# Nanobody replacements against UPF0102 protein L21SP5_01635

The target is the UPF0102 protein L21SP5_01635 from Bacteroidota, and the sequence used here may be one domain of it.

Target sequence: MSQHSETGKWGEALAVDFFAKKKFKIEATNWHWHNKEIDLIVSNQREIIFVEVKTRTAGVLAKPEEALTRAKQKHLLQAANAYIIDHDINKEARFDVITIWINGKQHNLKHTPNAFGPQW

Starting nanobody: QVQLQESGGGLVQAGGSLRLSCAASERTSSTYTMGWFRQGPGKEREFAAAIIWRGGRTYYADSVKGRFTISRDNDKNTVYLQMNSLKPDDTAVYYCAASTLNIPNGIGNEGYYAYWGQGTQVTVSS

Backbone model:
Amino acid sequence: MSQHSETGKWGEALAVDFFAKKKFKIEATNWHWHNKEIDLIVSNQREIIFVEVKTRTAGVLAKPEEALTRAKQKHLLQAANAYIIDHDINKEARFDVITIWINGKQHNLKHTPNAFGPQW
Amino acid sequence: QVQLQESGGGLVQAGGSLRLSCAASERTSSTYTMGWFRQGPGKEREFAAAIIWRGGRTYYADSVKGRFTISRDNDKNTVYLQMNSLKPDDTAVYYCAASTLNIPNGIGNEGYYAYWGQGTQVTVSS
């Protein structure tokens, strides 16, 4: 694998660690349903959280934060429905984003809870 | 597993009212959102209204707000859409939909809904 793939794997591992330290159970990583994928699924007693993990290299010119596109939102919602049905989940669902900036051996992490936009 | 059956569609004159019903084939204790989408001639299907079963909070598209009222009957596993002050532009096939999710920001997206009815035609004549 390339160094860029290793950066992505490191970002996903950091996201897993972030939620584990907050006492969430890690339900799945890189869960696939048809042609759709959810990067991370975590839960506690009350909620199940579907997580998109975004990894960026520091020093690359960053665009302004982009909202999830309507098409991406649709795909994530469909995959979440499928997971809930397949696993008979009886918890409130939420979508979060974890954004990680990698700078050499260091990183910064931003957690964005309830990451869907206000538009329908 | 869950099947949705719409009823109450028909022909009505502009300014009139109709009440649509959607019955679920079985009741579950899961968190559910139920709602209505509509598809007019030559148009994409669009969100109209939804209700979150627990707590009964309601959501409306701007195009119907103030004219349509969504409600539920917990005992009958049924949601209703009361449509008042109907306009020819309200002519559409109305679809009942249901979701296993409770994510209010996603409620207007078709992907939010796992179960769909067959649709009922509403025609508003001028």

Residues are numbered sequentially along each chain, without an antibody numbering scheme. Every structure and every effect on binding is computed, not measured.

The starting site spans a target helix bearing K74, L77, N81, I84 and I85, the strand residues E92, A93 and F95, and the nearby F116 and G117. The nanobody covers it mainly with CDR3, while R54 in CDR2 forms a salt bridge with target E92. Each mutant is made from and compared with the parent sequence, the highest-ranking design at that point.

## S99H/Y115W

Both replacements enlarge CDR3 side chains: S99 only grazes target N81, while Y115 rests against target I85. The mutant ranks worse. It cannot be placed reliably on the target, so crowding beside the helix is only a possibility, and neither replacement can be singled out.

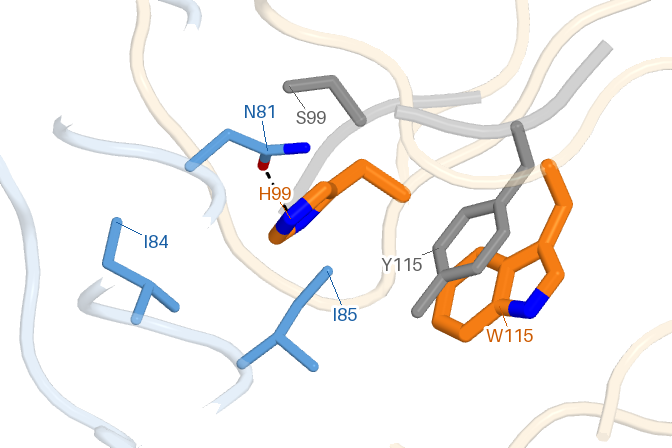
Close-up of S99H/Y115W with target N81, I84 and I85, showing old side chains in gray, new ones in orange and target residues in blue. The close-ups each come from a single predicted structure, whose polar contacts are dashed; the discussion ignores those that don't recur across predictions.

## G111D

G111 in CDR3 hydrogen-bonds to target N81 through its backbone. Aspartate here is predicted to destabilize the complex. No dependable binding mode emerges; in this parent sequence, the loop may need glycine's flexibility or lack room for a side chain.

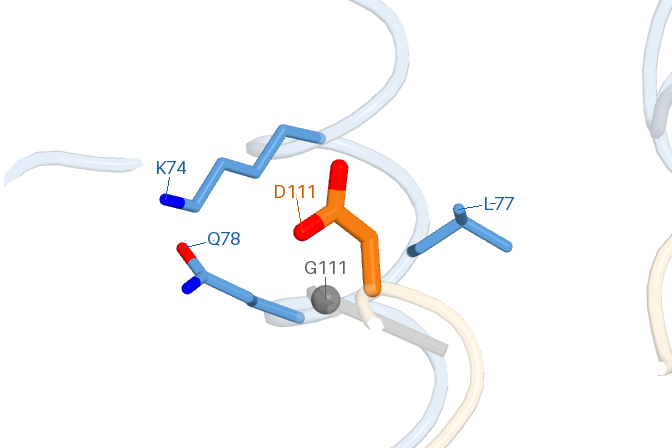
Close-up of G111D with target K74, L77 and Q78.

## N102K/G111I

This CDR3 pair puts lysine at N102, which lightly brushes target E92 and A93, and isoleucine at G111, the backbone partner of target N81. The result is a predicted loss, with an uncertain pose. A branched side chain may fit poorly at 111, but the lysine could equally be responsible.

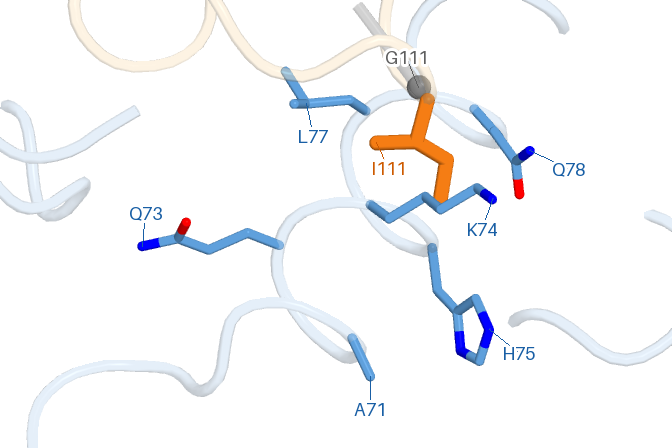
Close-up of G111I laid onto the parent pose, with target A71, Q73, K74, H75, L77 and Q78.

## Y115F

Phenylalanine keeps the ring that CDR3 residue Y115 lays against target I85 and removes only its hydroxyl. This mutant ranks worse and has no well-defined placement. The hydroxyl may matter, although the parent's contacts do not show why.

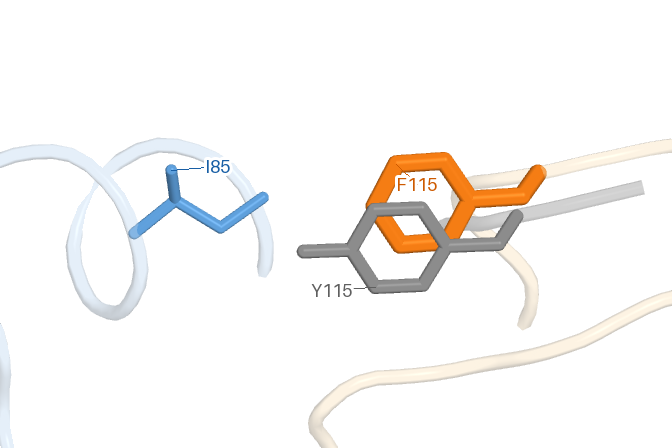
Close-up of Y115F with target I85.

## Y115K

Here the same tyrosine beside target I85 gives way to a flexible, positively charged side chain. The predicted loss is large, and the binding mode is unresolved. Lysine is probably a poor cover for a hydrophobic patch, which would explain why it fares worse than phenylalanine.

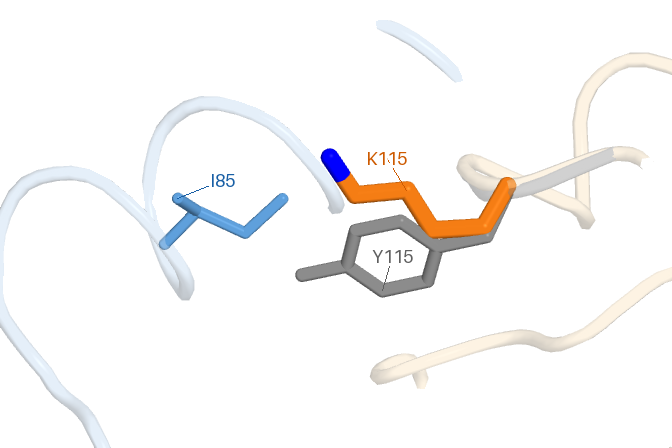
Close-up of Y115K laid onto the parent pose, with target I85.

## A114H

The methyl group of A114 in CDR3 sits against target N81. Replacing it with histidine is predicted to destabilize the complex. The mutant's position is uncertain, but a ring may be too bulky this close to the helix.

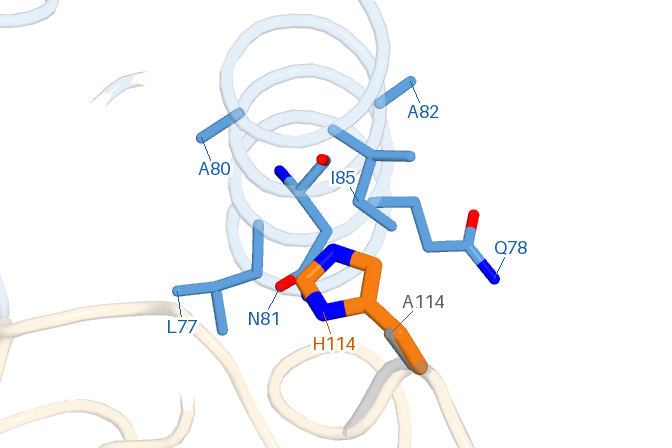
Close-up of A114H laid onto the parent pose, with target L77, Q78, A80, N81, A82 and I85.

## T100A/G111D

In CDR3, T100 hydrogen-bonds to target N81 and lies against target I84 and I85, while G111 also bonds to N81 through its backbone. The double mutant ranks better and becomes the parent sequence.

The pose shifts. A100 nestles against target N81, I84 and I85, with a backbone hydrogen bond to N81, and D111 forms a salt bridge with target R70. In CDR1, S29 and S30 gain hydrogen bonds to target D88, and S30 meets I85. Binder N105 loses its bond to the target F116 backbone, and binder N109 leaves target K74 and L77.

Since G111D alone ranks worse, its effect depends on context. The smaller residue at 100 may permit a seating in which aspartate reaches R70, but T100A is never tested alone.

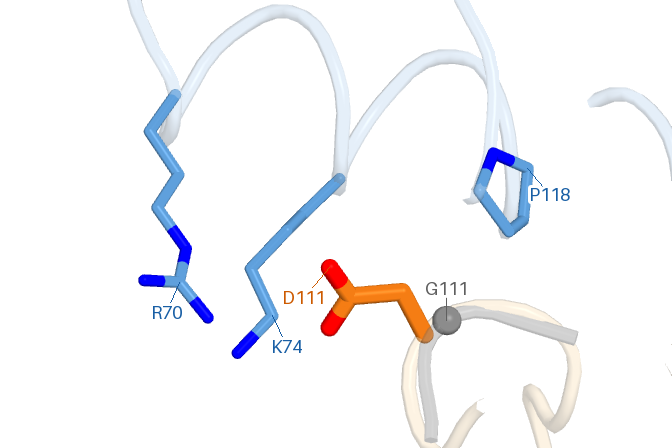
Close-up of G111D with target R70, K74 and P118, the old binder laid onto the new pose.

## T28W

T28 in CDR1 makes only glancing contact with target I85. With tryptophan there, the ranking is essentially unchanged, and the parent sequence stays. W28 finds no lasting partner, which suggests that its bulk goes unused. Elsewhere, binder F47, I107 and the N105 backbone engage target W120, while S29 loses its bond to target D88.

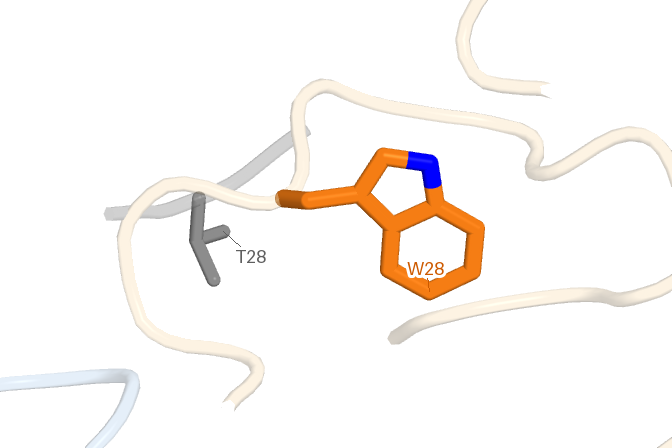
Close-up of T28W, the old binder laid onto the new pose, with no target residue near enough to draw.

## Y112K

In the shifted pose, Y112 in CDR3 leans on target P118 and W120. Lysine is predicted to destabilize the complex severely, and no trustworthy pose remains. A charged chain probably cannot stand in for tyrosine against these two ring-shaped side chains.

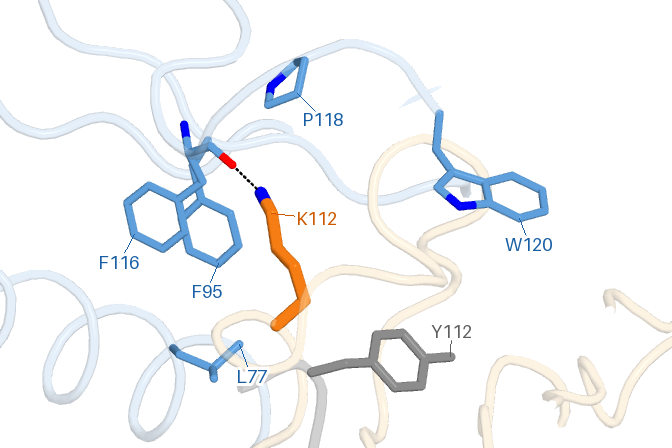
Close-up of Y112K with target L77, F95, F116, P118 and W120.

## S30G

S30 in CDR1 touches target I84 and I85 and hydrogen-bonds to both the I84 backbone and target D88. Removing its side chain is about neutral in the prediction and is not carried forward. G30 only skims target I84, I85, D88 and I89, while binder F47 and the N105 backbone pick up target W120. Either the serine contributes little or the new contacts offset its removal.

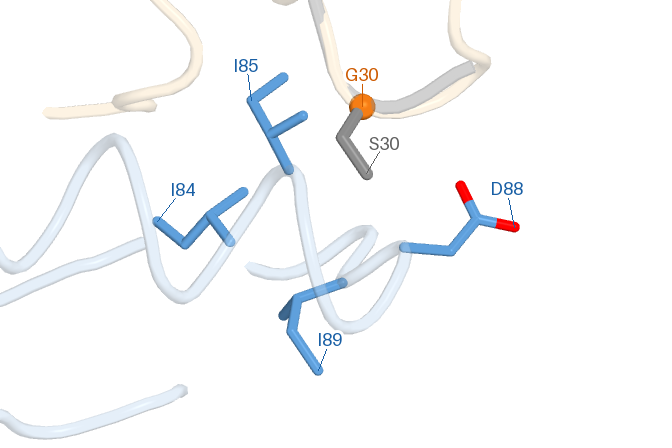
Close-up of S30G with target I84, I85, D88 and I89.

## N109I/A114L

Two CDR3 positions become more hydrophobic: N109, which contacts target P118 and hydrogen-bonds to the target Q119 backbone, and A114, beside target N81. Together they give a predicted loss.

I109 lies along target P118, Q119 and W120 without the hydrogen bond, and L114 still meets N81. Binder S30 loses its bond to target D88, and Y115 loses contact with N81. The added nonpolar surface may not repay the lost polar bonds, though the two replacements cannot be separated.

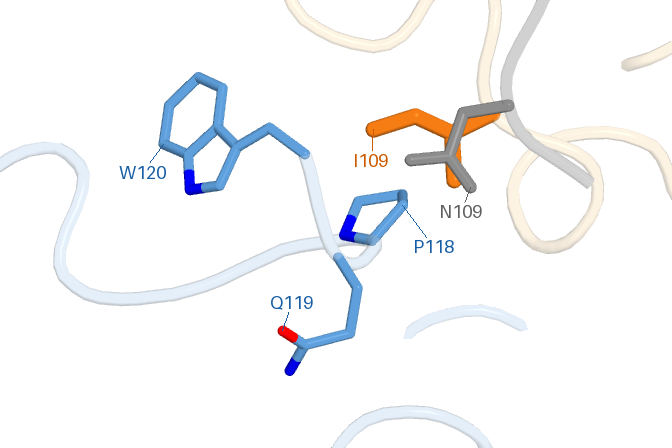
Close-up of N109I with target P118, Q119 and W120.

## Y112F

This replacement removes the hydroxyl from Y112, the CDR3 ring against target P118 and W120. The mutant ranks worse. F112 gives up those contacts and makes a backbone hydrogen bond to target N81. Binder S29 and S30 release target D88, and N102 leaves target E92. With lysine also unfavorable, the position appears to need the whole tyrosine, whose hydroxyl may help orient the ring.

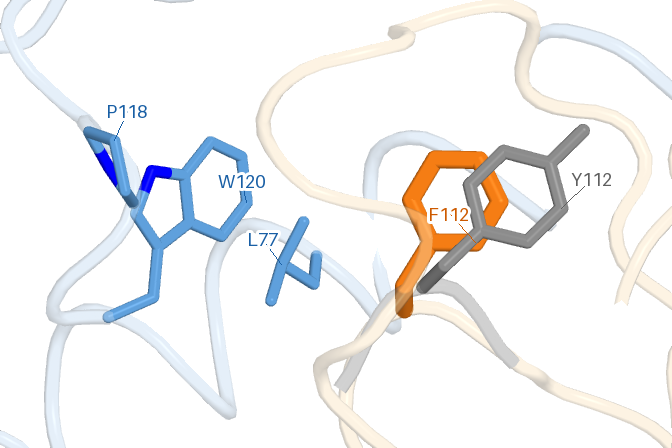
Close-up of Y112F with target L77, P118 and W120.

## D111T/A114Y

Within CDR3, threonine replaces D111, the salt-bridge partner of target R70, and tyrosine replaces A114 next to target N81. The pair is predicted to destabilize the complex and leaves the pose in doubt. The missing charge, the added bulk or both could be the cause.

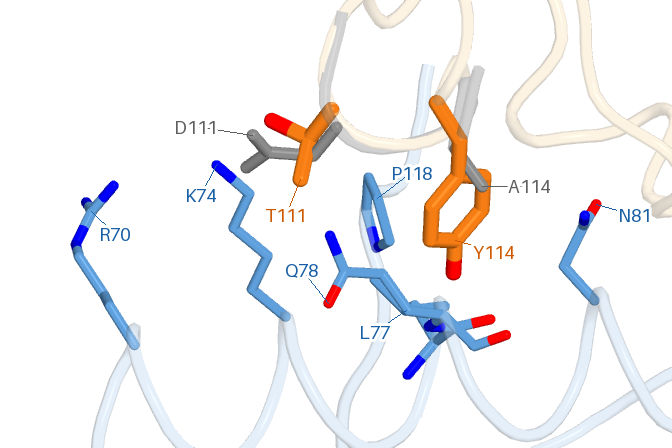
Close-up of D111T/A114Y with target R70, K74, L77, Q78, N81 and P118.

## N105S

N105 in CDR3 is now only in marginal contact with target W120. Serine brings a predicted gain and joins the parent sequence.

S105 forms a backbone-to-backbone hydrogen bond with target W120, and binder F47 in the framework and Y59 in CDR2 close against that tryptophan. S29 loses its bond to target D88. A shorter side chain may let W120 settle in more snugly. However, the backbone bond and the F47 contact also appear in the neutral T28W and S30G mutants, so they are unlikely to be the whole explanation.

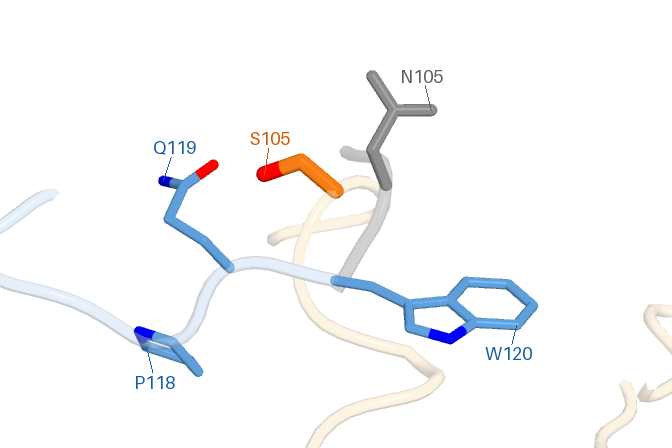
Close-up of N105S with target P118, Q119 and W120.

## T33S

T33 in CDR1 has no persistent contact with the target, and serine shortens it by a methyl group. The replacement is predicted to stabilize the complex and is carried forward. S33 also stays clear of the target, but binder I107 now meets target W120 and D111 meets target K74. The effect is presumably indirect, perhaps through how CDR3 sits against the rest of the nanobody.

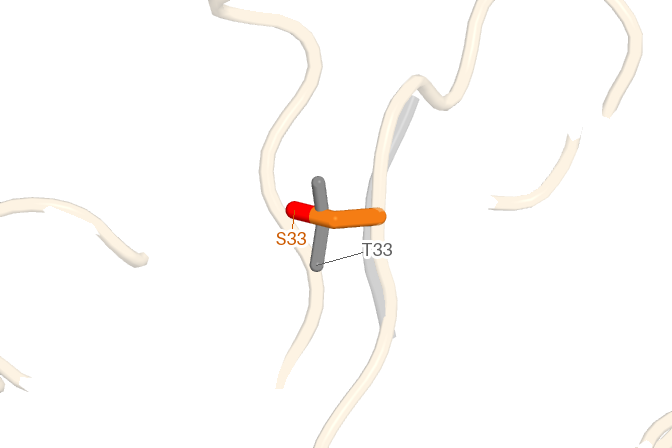
Close-up of T33S, with no target residue near enough to draw.

## Y59N/G108S

Y59 in CDR2 rests on target W120, which G108 in CDR3 only brushes. The mutant with both replaced ranks worse.

N59 and S108 make little contact with W120. Binder F47 and the S105 backbone also lose hold of it, and S99 loses a hydrogen bond to target N81. New contacts from binder L101 to target F95, and from Y112 to target L77 and G117, apparently do not compensate. Losing the aromatic wall around W120 is a plausible cause, but G108S may contribute.

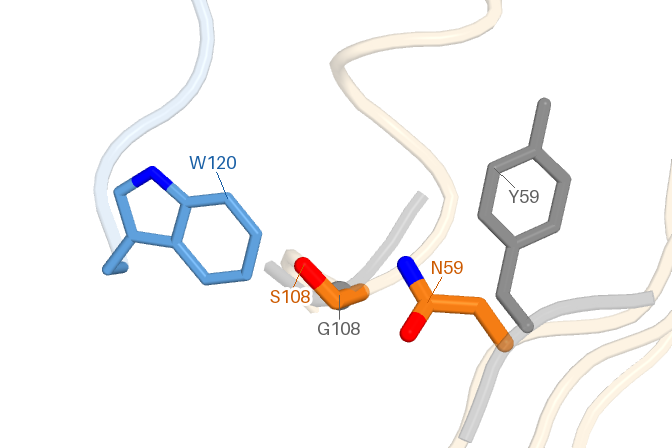
Close-up of Y59N/G108S with target W120.

## L101G/I103R

L101 covers target A80 and N81, and I103 covers target A93 and F95. Changing these CDR3 residues to glycine and arginine produces a large predicted loss, with no credible placement on the target. The pair removes one hydrophobic side chain and puts a charge in place of another, probably undoing the packing across helix and strand. Their individual shares are unknown.

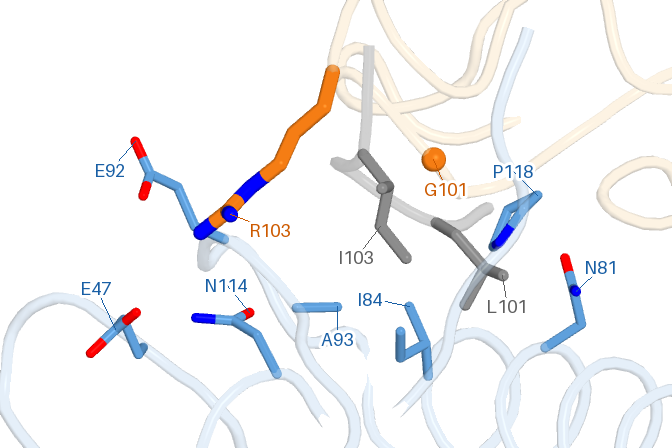
Close-up of L101G/I103R laid onto the parent pose, with target E47, N81, I84, E92, A93, N114 and P118.

## G106A

G106 in CDR3 passes lightly over target P118, Q119 and W120. Adding a methyl group makes the design rank worse. A106 contacts P118 and binder L101 reaches target F95, but D111 loses contact with target K74. The contacts do not clearly explain the result; the loop may prefer a backbone shape that glycine adopts more easily.

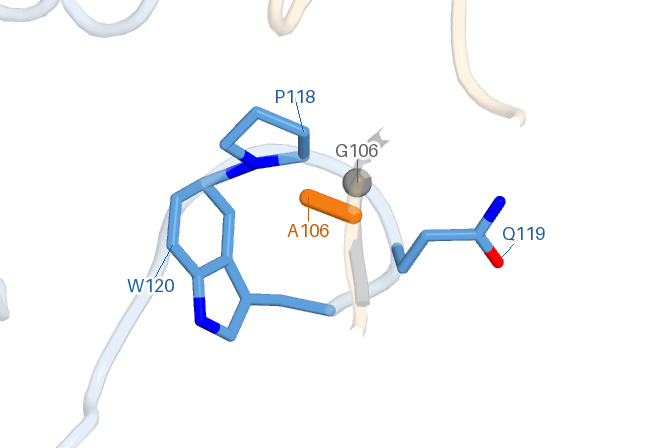
Close-up of G106A with target P118, Q119 and W120.

## T33S/T100A/N105S/G111D

The best design overall carries these four replacements. It ranks far better than the starting nanobody, and its interface is predicted with confidence.

Final sequence: QVQLQESGGGLVQAGGSLRLSCAASERTSSTYSMGWFRQGPGKEREFAAAIIWRGGRTYYADSVKGRFTISRDNDKNTVYLQMNSLKPDDTAVYYCAASALNIPSGIGNEDYYAYWGQGTQVTVSS

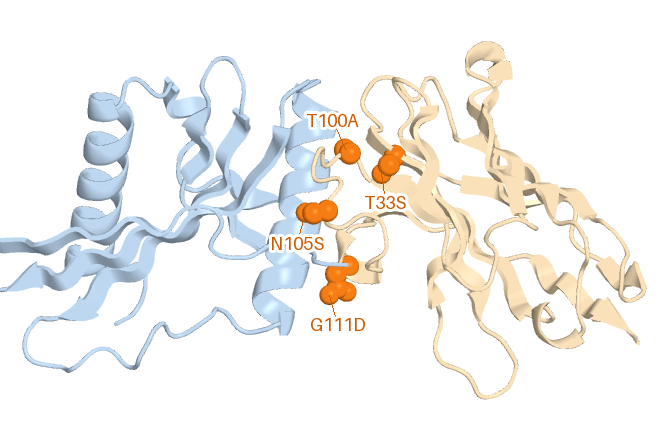
The whole final complex, with the target in pale blue, the binder in pale orange and side chains that differ from the start as orange spheres.

## What the target wants from a binder

The predictions favor a close fit along the target helix. Target N81 is the hub, hydrogen-bonded by binder S99 and the A100 backbone and flanked by L101, A114 and Y115. Small residues suit 100 and 114; every mutant with a larger residue at 114 ranks worse, although only histidine is tested alone. Tyrosine is preferred at 115, against target I85. Hydrophobic L101 and I103 are worth keeping over target A80, A93 and F95, with the N102 backbone bonded to A93.

At the target's C-terminal loop, the favored arrangement surrounds W120 with binder F47, Y59 and I107, with serine at 105 and glycine at 106. Binder N109 supplies a hydrogen bond to the target Q119 backbone, and Y112 covers target P118. Aspartate at 111 pairs with target R70, but is favored only alongside T100A. In CDR1, serine at 33 helps without touching the target, while positions 28 and 30 tolerate the replacements tried.

The predictions argue against lysine or even phenylalanine at 112 and 115, against bulk beside target N81, and most strongly against trading the interface's hydrophobic side chains for charged ones.